# A minibinder against a four-helix bundle copper-binding protein

The starting design was a 79-residue minibinder that laid its third and fourth helices against a four-helix bundle copper-binding protein from Chitinophagaceae.

Target sequence: MTALAPSAQACLEAWINCENLLAEISLRQPGYAHSLEKTLDDCALMCMETWQAIKSNDPNTRNMMLLCIGLCEECADACNRYNDPFFSQCARACRKCANRMADVSLQSVLLQ

Starting design: MPEPPPDARDRARQFFSPDQLARLMERFPGDPDFERLGRRLHRISPVFFSEDFDDEEYERLARLMERYLDVFERLAAAL

Folding the sequences together gives this model.
């Protein structure tokens, strides 16, 4: 019954939304949106692994969060090109995840 | 009085037993759609057995896996 950190929750939501969109694309017809599938697969995997790393306090968590930002932003942009509510839902979850990961992982001591 | 519905964990484990996943991944090894589906199922399946989840998390994962099995059935019916 451990409460999830907000960053872990955002990763979970992005992962599940990417997987749901992959399934939706396949259910609509195989090959529909084929070029998006690789982006979704990469993003889903990274979000899943980052979520697991946050929950387990993996020492690589910060590096995984940094990679997750880029994949989520690419995924959100790619999903938004389809102008479809199911794709937009995935894009929003990915964008929220990227923003959360940036808030947590990109803090620095670069005081200017 | 009606039996309560099976919980998400039981549904997911019915579909993701190691034997069932191995059978799914081997049925159509030359078809790229089945290969991609198999990798996605293989990616998700160990999560049910290796992570601590609350009931809401399990429910979401179980529904996702059921959806992927629907995809499998659709692809198999098309062949």
């Amino acid at each position: 019954m451990t409460a999830l950190a907000p960053s872990a929750q955002a990763c979970l939501e992005a992962w599940i939304n990417c997987e749901n969109l992959l399934a939706e694309i396949s259910l609509r017809q195989p090959g529909y949106a084929h070029s998006l599938e690789k982006t979704l697969d990469d993003c889903a995997l990274m979000c899943m692994e980052t979520w697991q790393a946050i929950k387990s306090n993996d020492p690589n968590t910060r590096n995984m969060m940094l990679l997750c930002i880029g994949l989520c932003e690419e995924c959100a942009d790619a999903c938004n090109r389809y102008n479809d509510p199911f794709f937009s839902q995935c894009a929003r979850a990915c964008r929220k995840c990227a923003n959360r990961m940036a808030d947590v992982s990109l803090q620095s001591v670069l005081l200017q | 009085m009606p039996e309560p519905p099976p919980d998400a964990r039981d549904r997911a484990r019915q579909f993701f037993s190691p034997d069932q996943l191995a059978r799914l991944m081997e049925r159509f090894p030359g078809d790229p759609d089945f290969e991609r589906l198999g990798r996605r199922l293989h990616r998700i399946s160990p999560v049910f057995f290796s992570e601590d989840f609350d009931d809401e998390e399990y429910e979401r994962l179980a529904r996702l896996m059921e959806r992927y099995l629907d995809v499998f059935e659709r692809l198999a019916a098309a062949l």

Every structure and binding outcome here came from prediction, and none was measured.

On binder helix 3, Arg36, Arg40 and Arg43 formed salt bridges with an acidic target patch comprising Glu19, Glu37 and Asp41, while Val47 lay against target Trp15, Met48 and Trp51. Binder helix 4 followed the target from Leu12 to Leu27, with its Tyr68 hydrogen-bonded to target Glu19. Each candidate was compared with the reference, the best design up to that point.

## The two contact helices and their connecting loop

By the model's reckoning, the candidate with Arg40→Gln and Val71→Arg was a much weaker binder than the starting design. Arg40 had paired with target Glu37 and Asp41, and Val71 had nestled against target Ala23, Ser26 and Leu27. The candidate could not be placed reliably, so lost charge pairing and crowding remained only possible explanations.

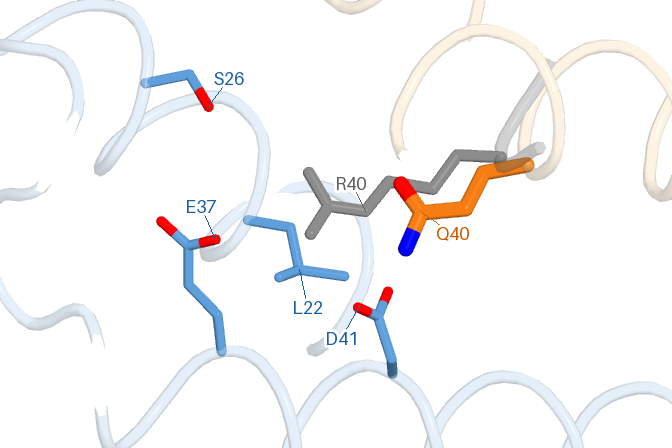
Arg40→Gln, overlaid on the earlier pose, with the old side chain gray, the new one orange, and target Leu22, Ser26, Glu37 and Asp41 blue. Dashes in these pictures mark polar contacts in a single prediction; the text follows the consensus of the predictions, so the two can differ.

With Arg27→Lys and Glu51→Met, predicted binding improved. Binder position 27, in helix 2, made no consistent contact before or after. In the loop, Met51 reached target Trp51, Gln52 and Lys55, where glutamate had found no lasting partner. A flexible nonpolar chain plausibly suited the tryptophan ring, although neither substitution was tested alone. Both entered the reference.

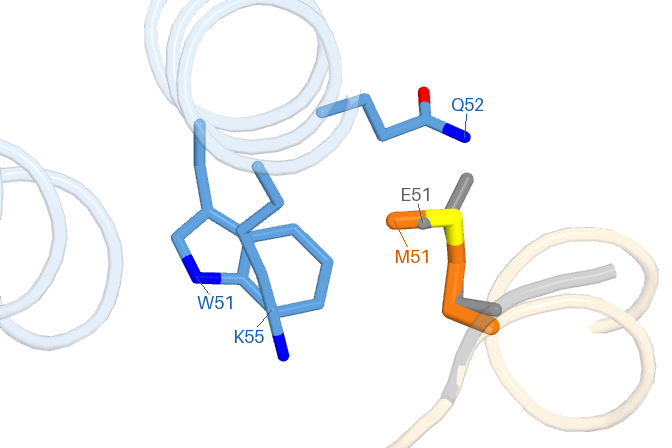
Glu51→Met beside target Trp51, Gln52 and Lys55.

The pair Arg36→Glu and Asp52→Glu was predicted to lower affinity. Arg36 had bridged to target Glu37, whereas Glu36 sat near the similarly charged target Asp41. Binder Arg40 also lost both salt bridges, although binder Arg39 picked up one. Since binder position 52 only grazed target Lys55 in either form, repulsion at the acidic patch seemed the likelier cause. The pair was dropped.

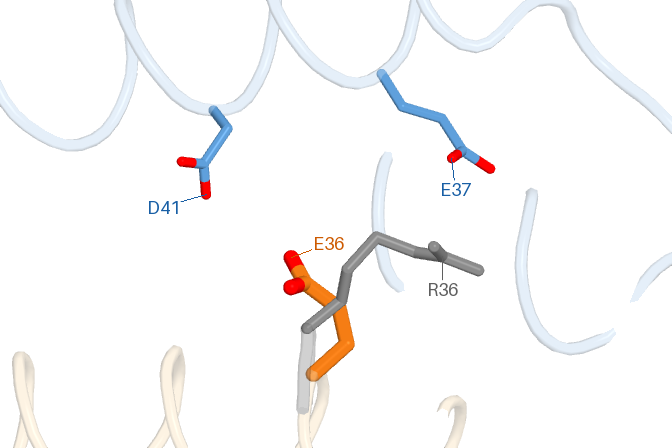
Arg36→Glu with target Glu37 and Asp41.

Computed affinity following Leu64→His turned out far lower, and the reference stood. Leu64, in helix 4, had rested against target Glu19 and Asn20; with histidine, no dependable arrangement emerged. Even polar residues offer carbon surfaces for packing, and leucine may have fitted these better than a polar ring.

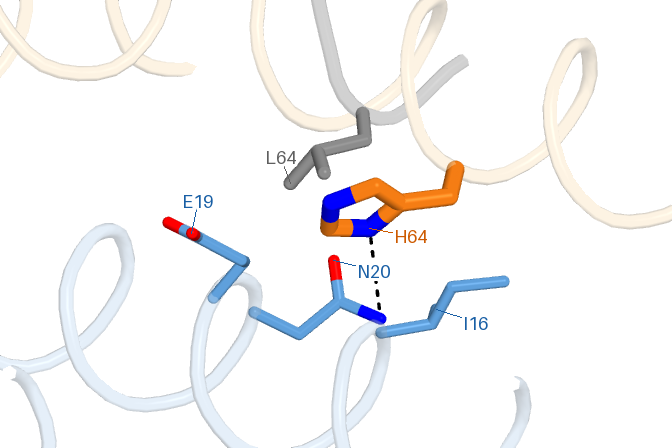
Leu64→His near target Ile16, Glu19 and Asn20.

For Asp52→Pro with Phe53→Thr, the modelled result was a gain in binding. Asp52 had brushed target Lys55 and Phe53 had leaned on target Trp51, yet neither replacement kept a regular contact. Binder Met51 also left target Gln52 and Lys55. Elsewhere, binder Arg43 gained packing against target Ala44, and binder Arg67 a hydrogen bond to the backbone of target Asn20. Proline restricts backbone motion, so a reshaped loop may have seated the helices better. Both substitutions were carried forward.

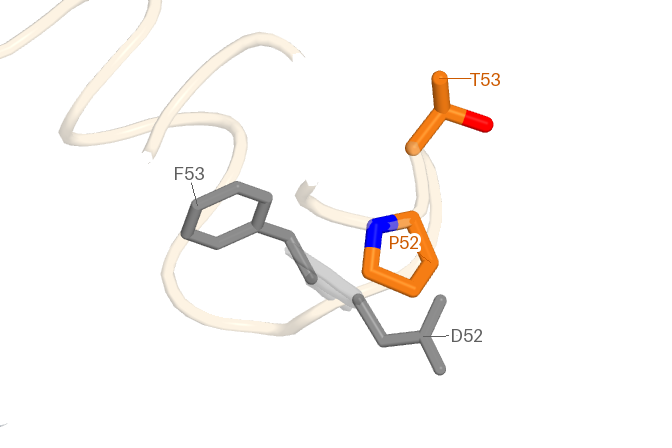
Asp52→Pro and Phe53→Thr, with the old binder overlaid on the new pose and no target residue near enough to draw.

## Around the target's Leu27 and acidic patch

The model judged the candidate with Ala12→Val and Val71→Thr a much weaker binder, and it was set aside. Binder position 12, in helix 1, had no stable contact either way. Of Val71's target partners, Ala23, Ser26 and Leu27, threonine retained only Leu27. Threonine trades one of valine's methyl groups for a hydroxyl, which probably suited this largely nonpolar spot less well.

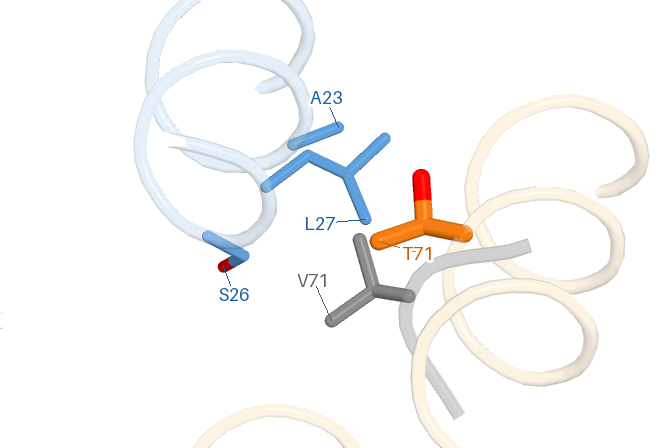
Val71→Thr beside target Ala23, Ser26 and Leu27.

With Asp33→Thr, predicted binding worsened, so aspartate stayed. This helix 3 residue had made no persistent contact, and threonine merely skimmed target Ser26. Meanwhile, binder Arg43, Arg67 and Val71 lost their respective contacts with target Ala44, Asn20 and Ser26, suggesting an indirect effect on how the helices sat.

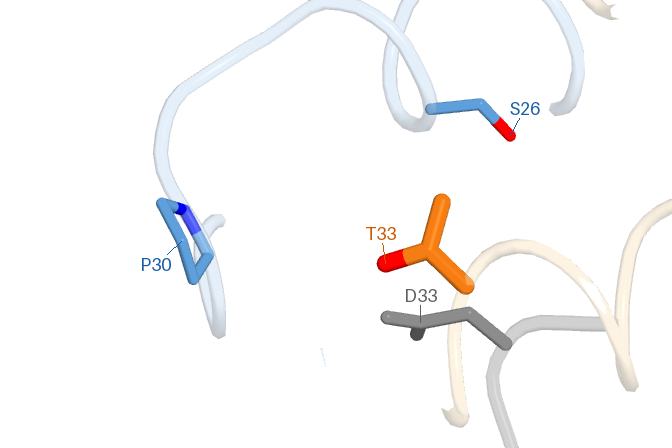
Asp33→Thr near target Ser26 and Pro30.

Arg43→Lys with Leu61→Ile was predicted to lower affinity sharply and was not kept. Arg43 had bridged target Glu19 and Asp41 while lying along target Ala44, Leu45 and Met48; lysine kept only the Leu45 contact. Ile61 preserved leucine's contact with target Trp15 and added target Trp51. The losses pointed toward binder position 43, where arginine's broad charged group could span two carboxylates.

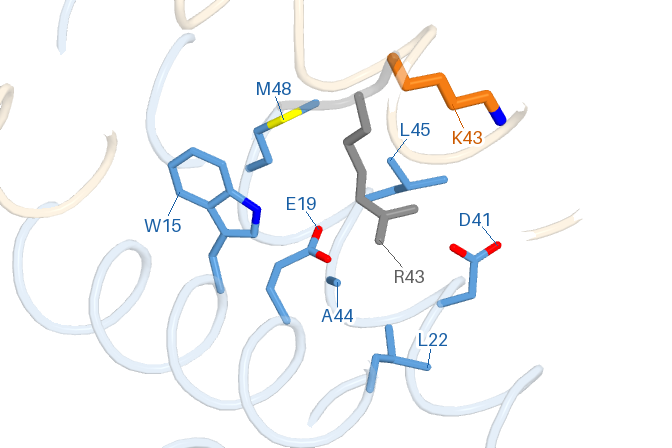
Arg43→Lys among target residues including Glu19, Asp41, Ala44, Leu45 and Met48.

Expected affinity after Arg43→Met and Tyr68→Asn came out far lower, leaving the reference unchanged. Methionine could not reproduce arginine's salt bridges, and asparagine was probably too short for tyrosine's hydrogen bonds to the side chain and backbone of target Glu19. Without a trustworthy pose, the new contacts remained unknown.

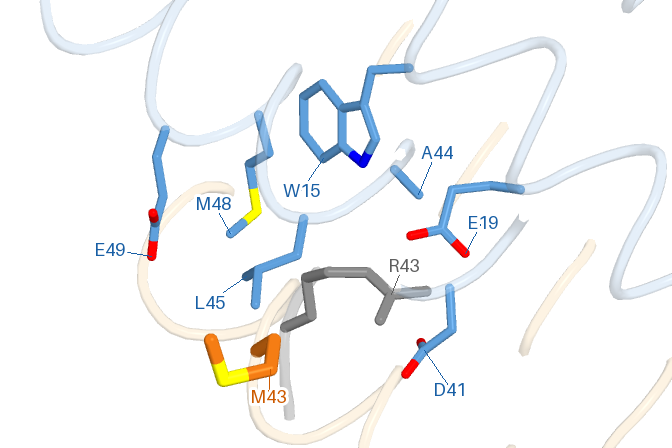
Arg43→Met with target residues including Trp15, Glu19, Asp41 and Met48.

For Arg40→Gln alone, the computed result was a large loss of binding, and arginine was retained. Glutamine still touched target Leu22 but gave up the salt bridges to target Glu37 and Asp41. A new bridge from binder Arg39 to target Asp41 did not compensate. This single substitution suggested that packing at position 40 was insufficient without charge.

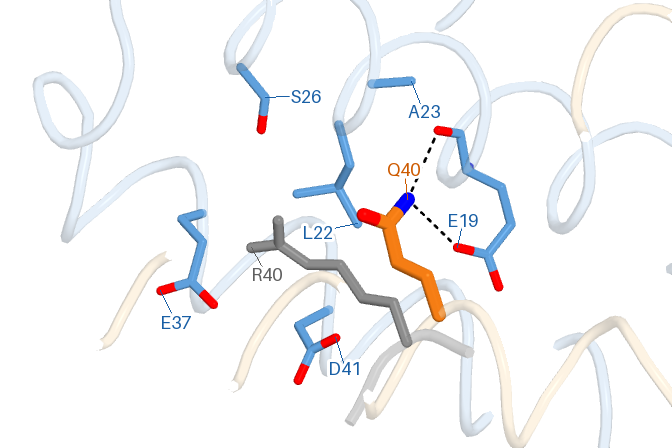
Arg40→Gln facing target residues including Leu22, Glu37 and Asp41.

## Helix 1 and the contact faces of helices 3 and 4

By the model's estimate, Asp7→Glu made a stronger binder than the reference. The substitution lengthened a helix 1 side chain by one carbon while preserving its charge. Neither residue engaged the target consistently, so the contacts did not explain the gain. This candidate became the reference.

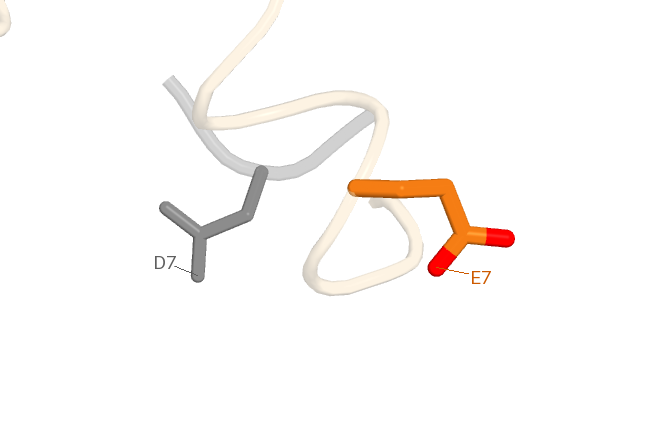
Asp7→Glu, with the old binder overlaid on the new pose and no target residue within drawing range.

With Arg60→Gln and Val71→Thr, predicted binding worsened greatly, and neither was adopted. Arg60's salt bridge to target Glu13 gave way to glancing contacts with target Gln9, Leu12 and Ile16. Thr71 kept target Ala23 and Leu27 but lost Ser26. Either the missing charge or the added polarity could have been responsible.

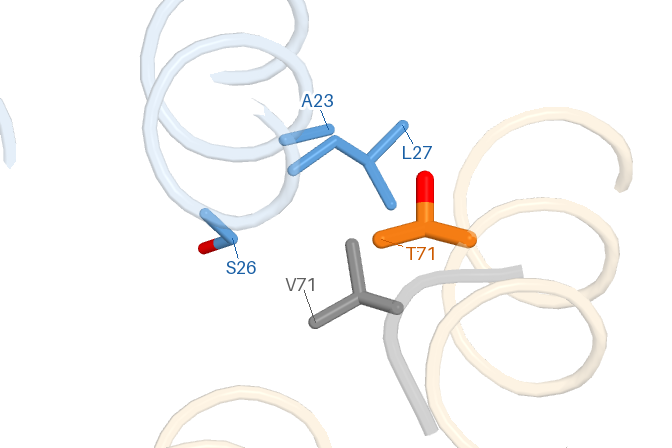
Val71→Thr against target Ala23, Ser26 and Leu27.

Pro6→Arg with Arg74→Glu was modelled as strongly affinity-lowering and was discarded. Binder position 6 had no regular target partner in either form. Glu74 still lay against target Leu27 but lacked arginine's hydrogen bond to that residue's backbone. A carboxylate cannot donate such a bond, which offered one explanation, though an effect of replacing proline could not be excluded.

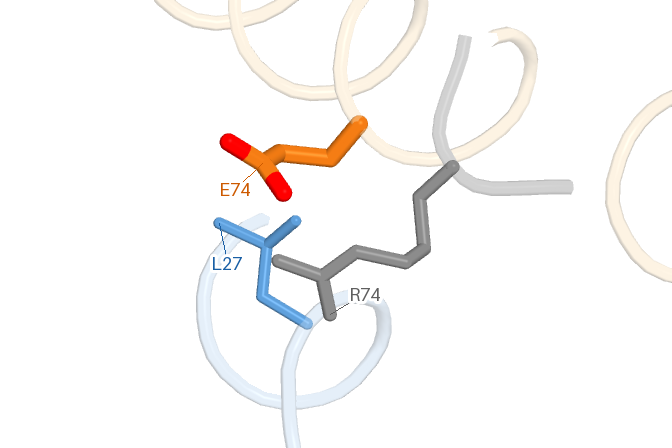
Arg74→Glu beside target Leu27.

Computed affinity following Arg67→Asn turned out far lower, so the reference held. Arg67 had stretched across target Ala23 and, in this reference, paired with target Glu24. Asparagine instead hydrogen-bonded to target Asn20, apparently a poor exchange for arginine's reach and charge.

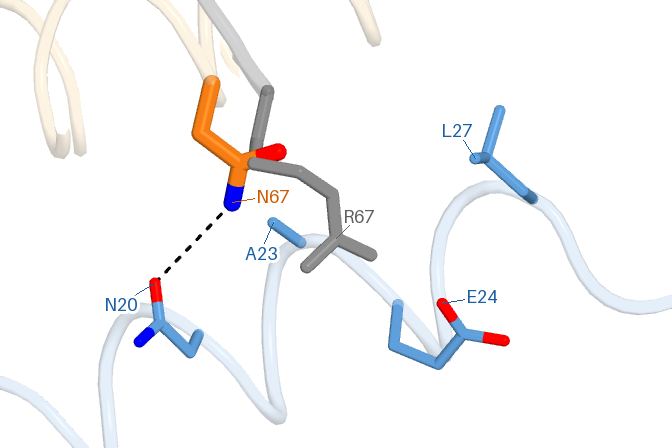
Arg67→Asn with target Asn20, Ala23, Glu24 and Leu27.

For Arg40→Lys with Leu61→Phe, the predicted result was a large loss of binding, and both were left behind. Lysine kept the bridge to target Asp41 but turned from target Glu37 and Leu22 toward Glu19, while binder Arg43 lost target Asp41 and Ala44. Phe61 added target Leu12 to leucine's partners, Trp15 and Ile16. Lysine may have disturbed the charge network, or the larger ring may have shifted the helices.

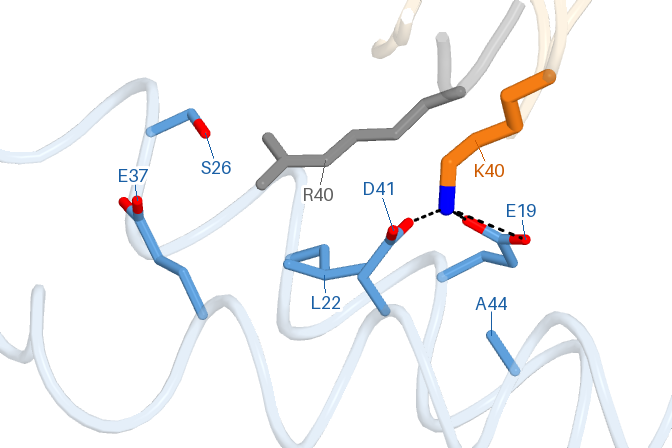
Arg40→Lys among target residues including Glu19, Leu22, Glu37 and Asp41.

The model rated the candidate with Arg67→Asn and Glu73→Asn a weaker binder, and it was not retained. Asn67 lost the bridge to target Glu24 and only grazed target Asn20 and Ala23. The setback was smaller than with Arg67→Asn alone, but binder position 73 had no steady contact, before or after, to explain the difference.

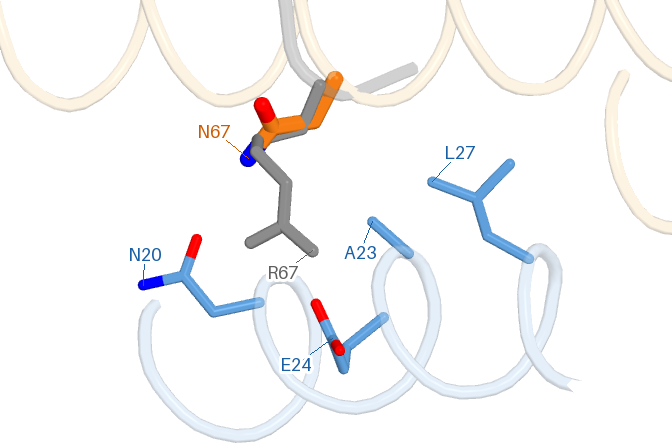
Arg67→Asn near target Asn20, Ala23, Glu24 and Leu27.

## The whole interface

The best design carried Asp7→Glu, Arg27→Lys, Glu51→Met, Asp52→Pro and Phe53→Thr. It had a confidently modelled interface and was predicted to bind far better than the start.

Final design: MPEPPPEARDRARQFFSPDQLARLMEKFPGDPDFERLGRRLHRISPVFFSMPTDDEEYERLARLMERYLDVFERLAAAL

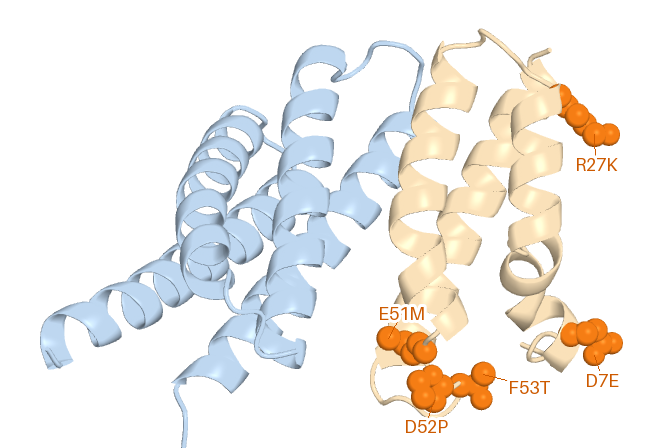
The final complex, with the target pale blue, the binder pale orange and side chains differing from the start as orange spheres.

None of the five new residues, even Met51, held a steady target contact in the end. The predicted gains thus appeared indirect, arising from the loop and outlying helices.

On binder helix 3, the predictions favored arginines at 36, 40 and 43 facing the target's acidic patch, with the clearest evidence at 40. Nonpolar Ile44 and Val47, never varied, joined binder Leu61 around target Trp15. On helix 4, they favored leucine at 64 and a long, positive side chain at 67. Paired substitutions gave less direct support for Arg60's charge, Val71's compact nonpolar surface, and the hydrogen bond donors Tyr68 and Arg74. The predictions argued against neutralizing, reversing or shortening the interface arginines, and against polar replacements at binder positions 64 and 71.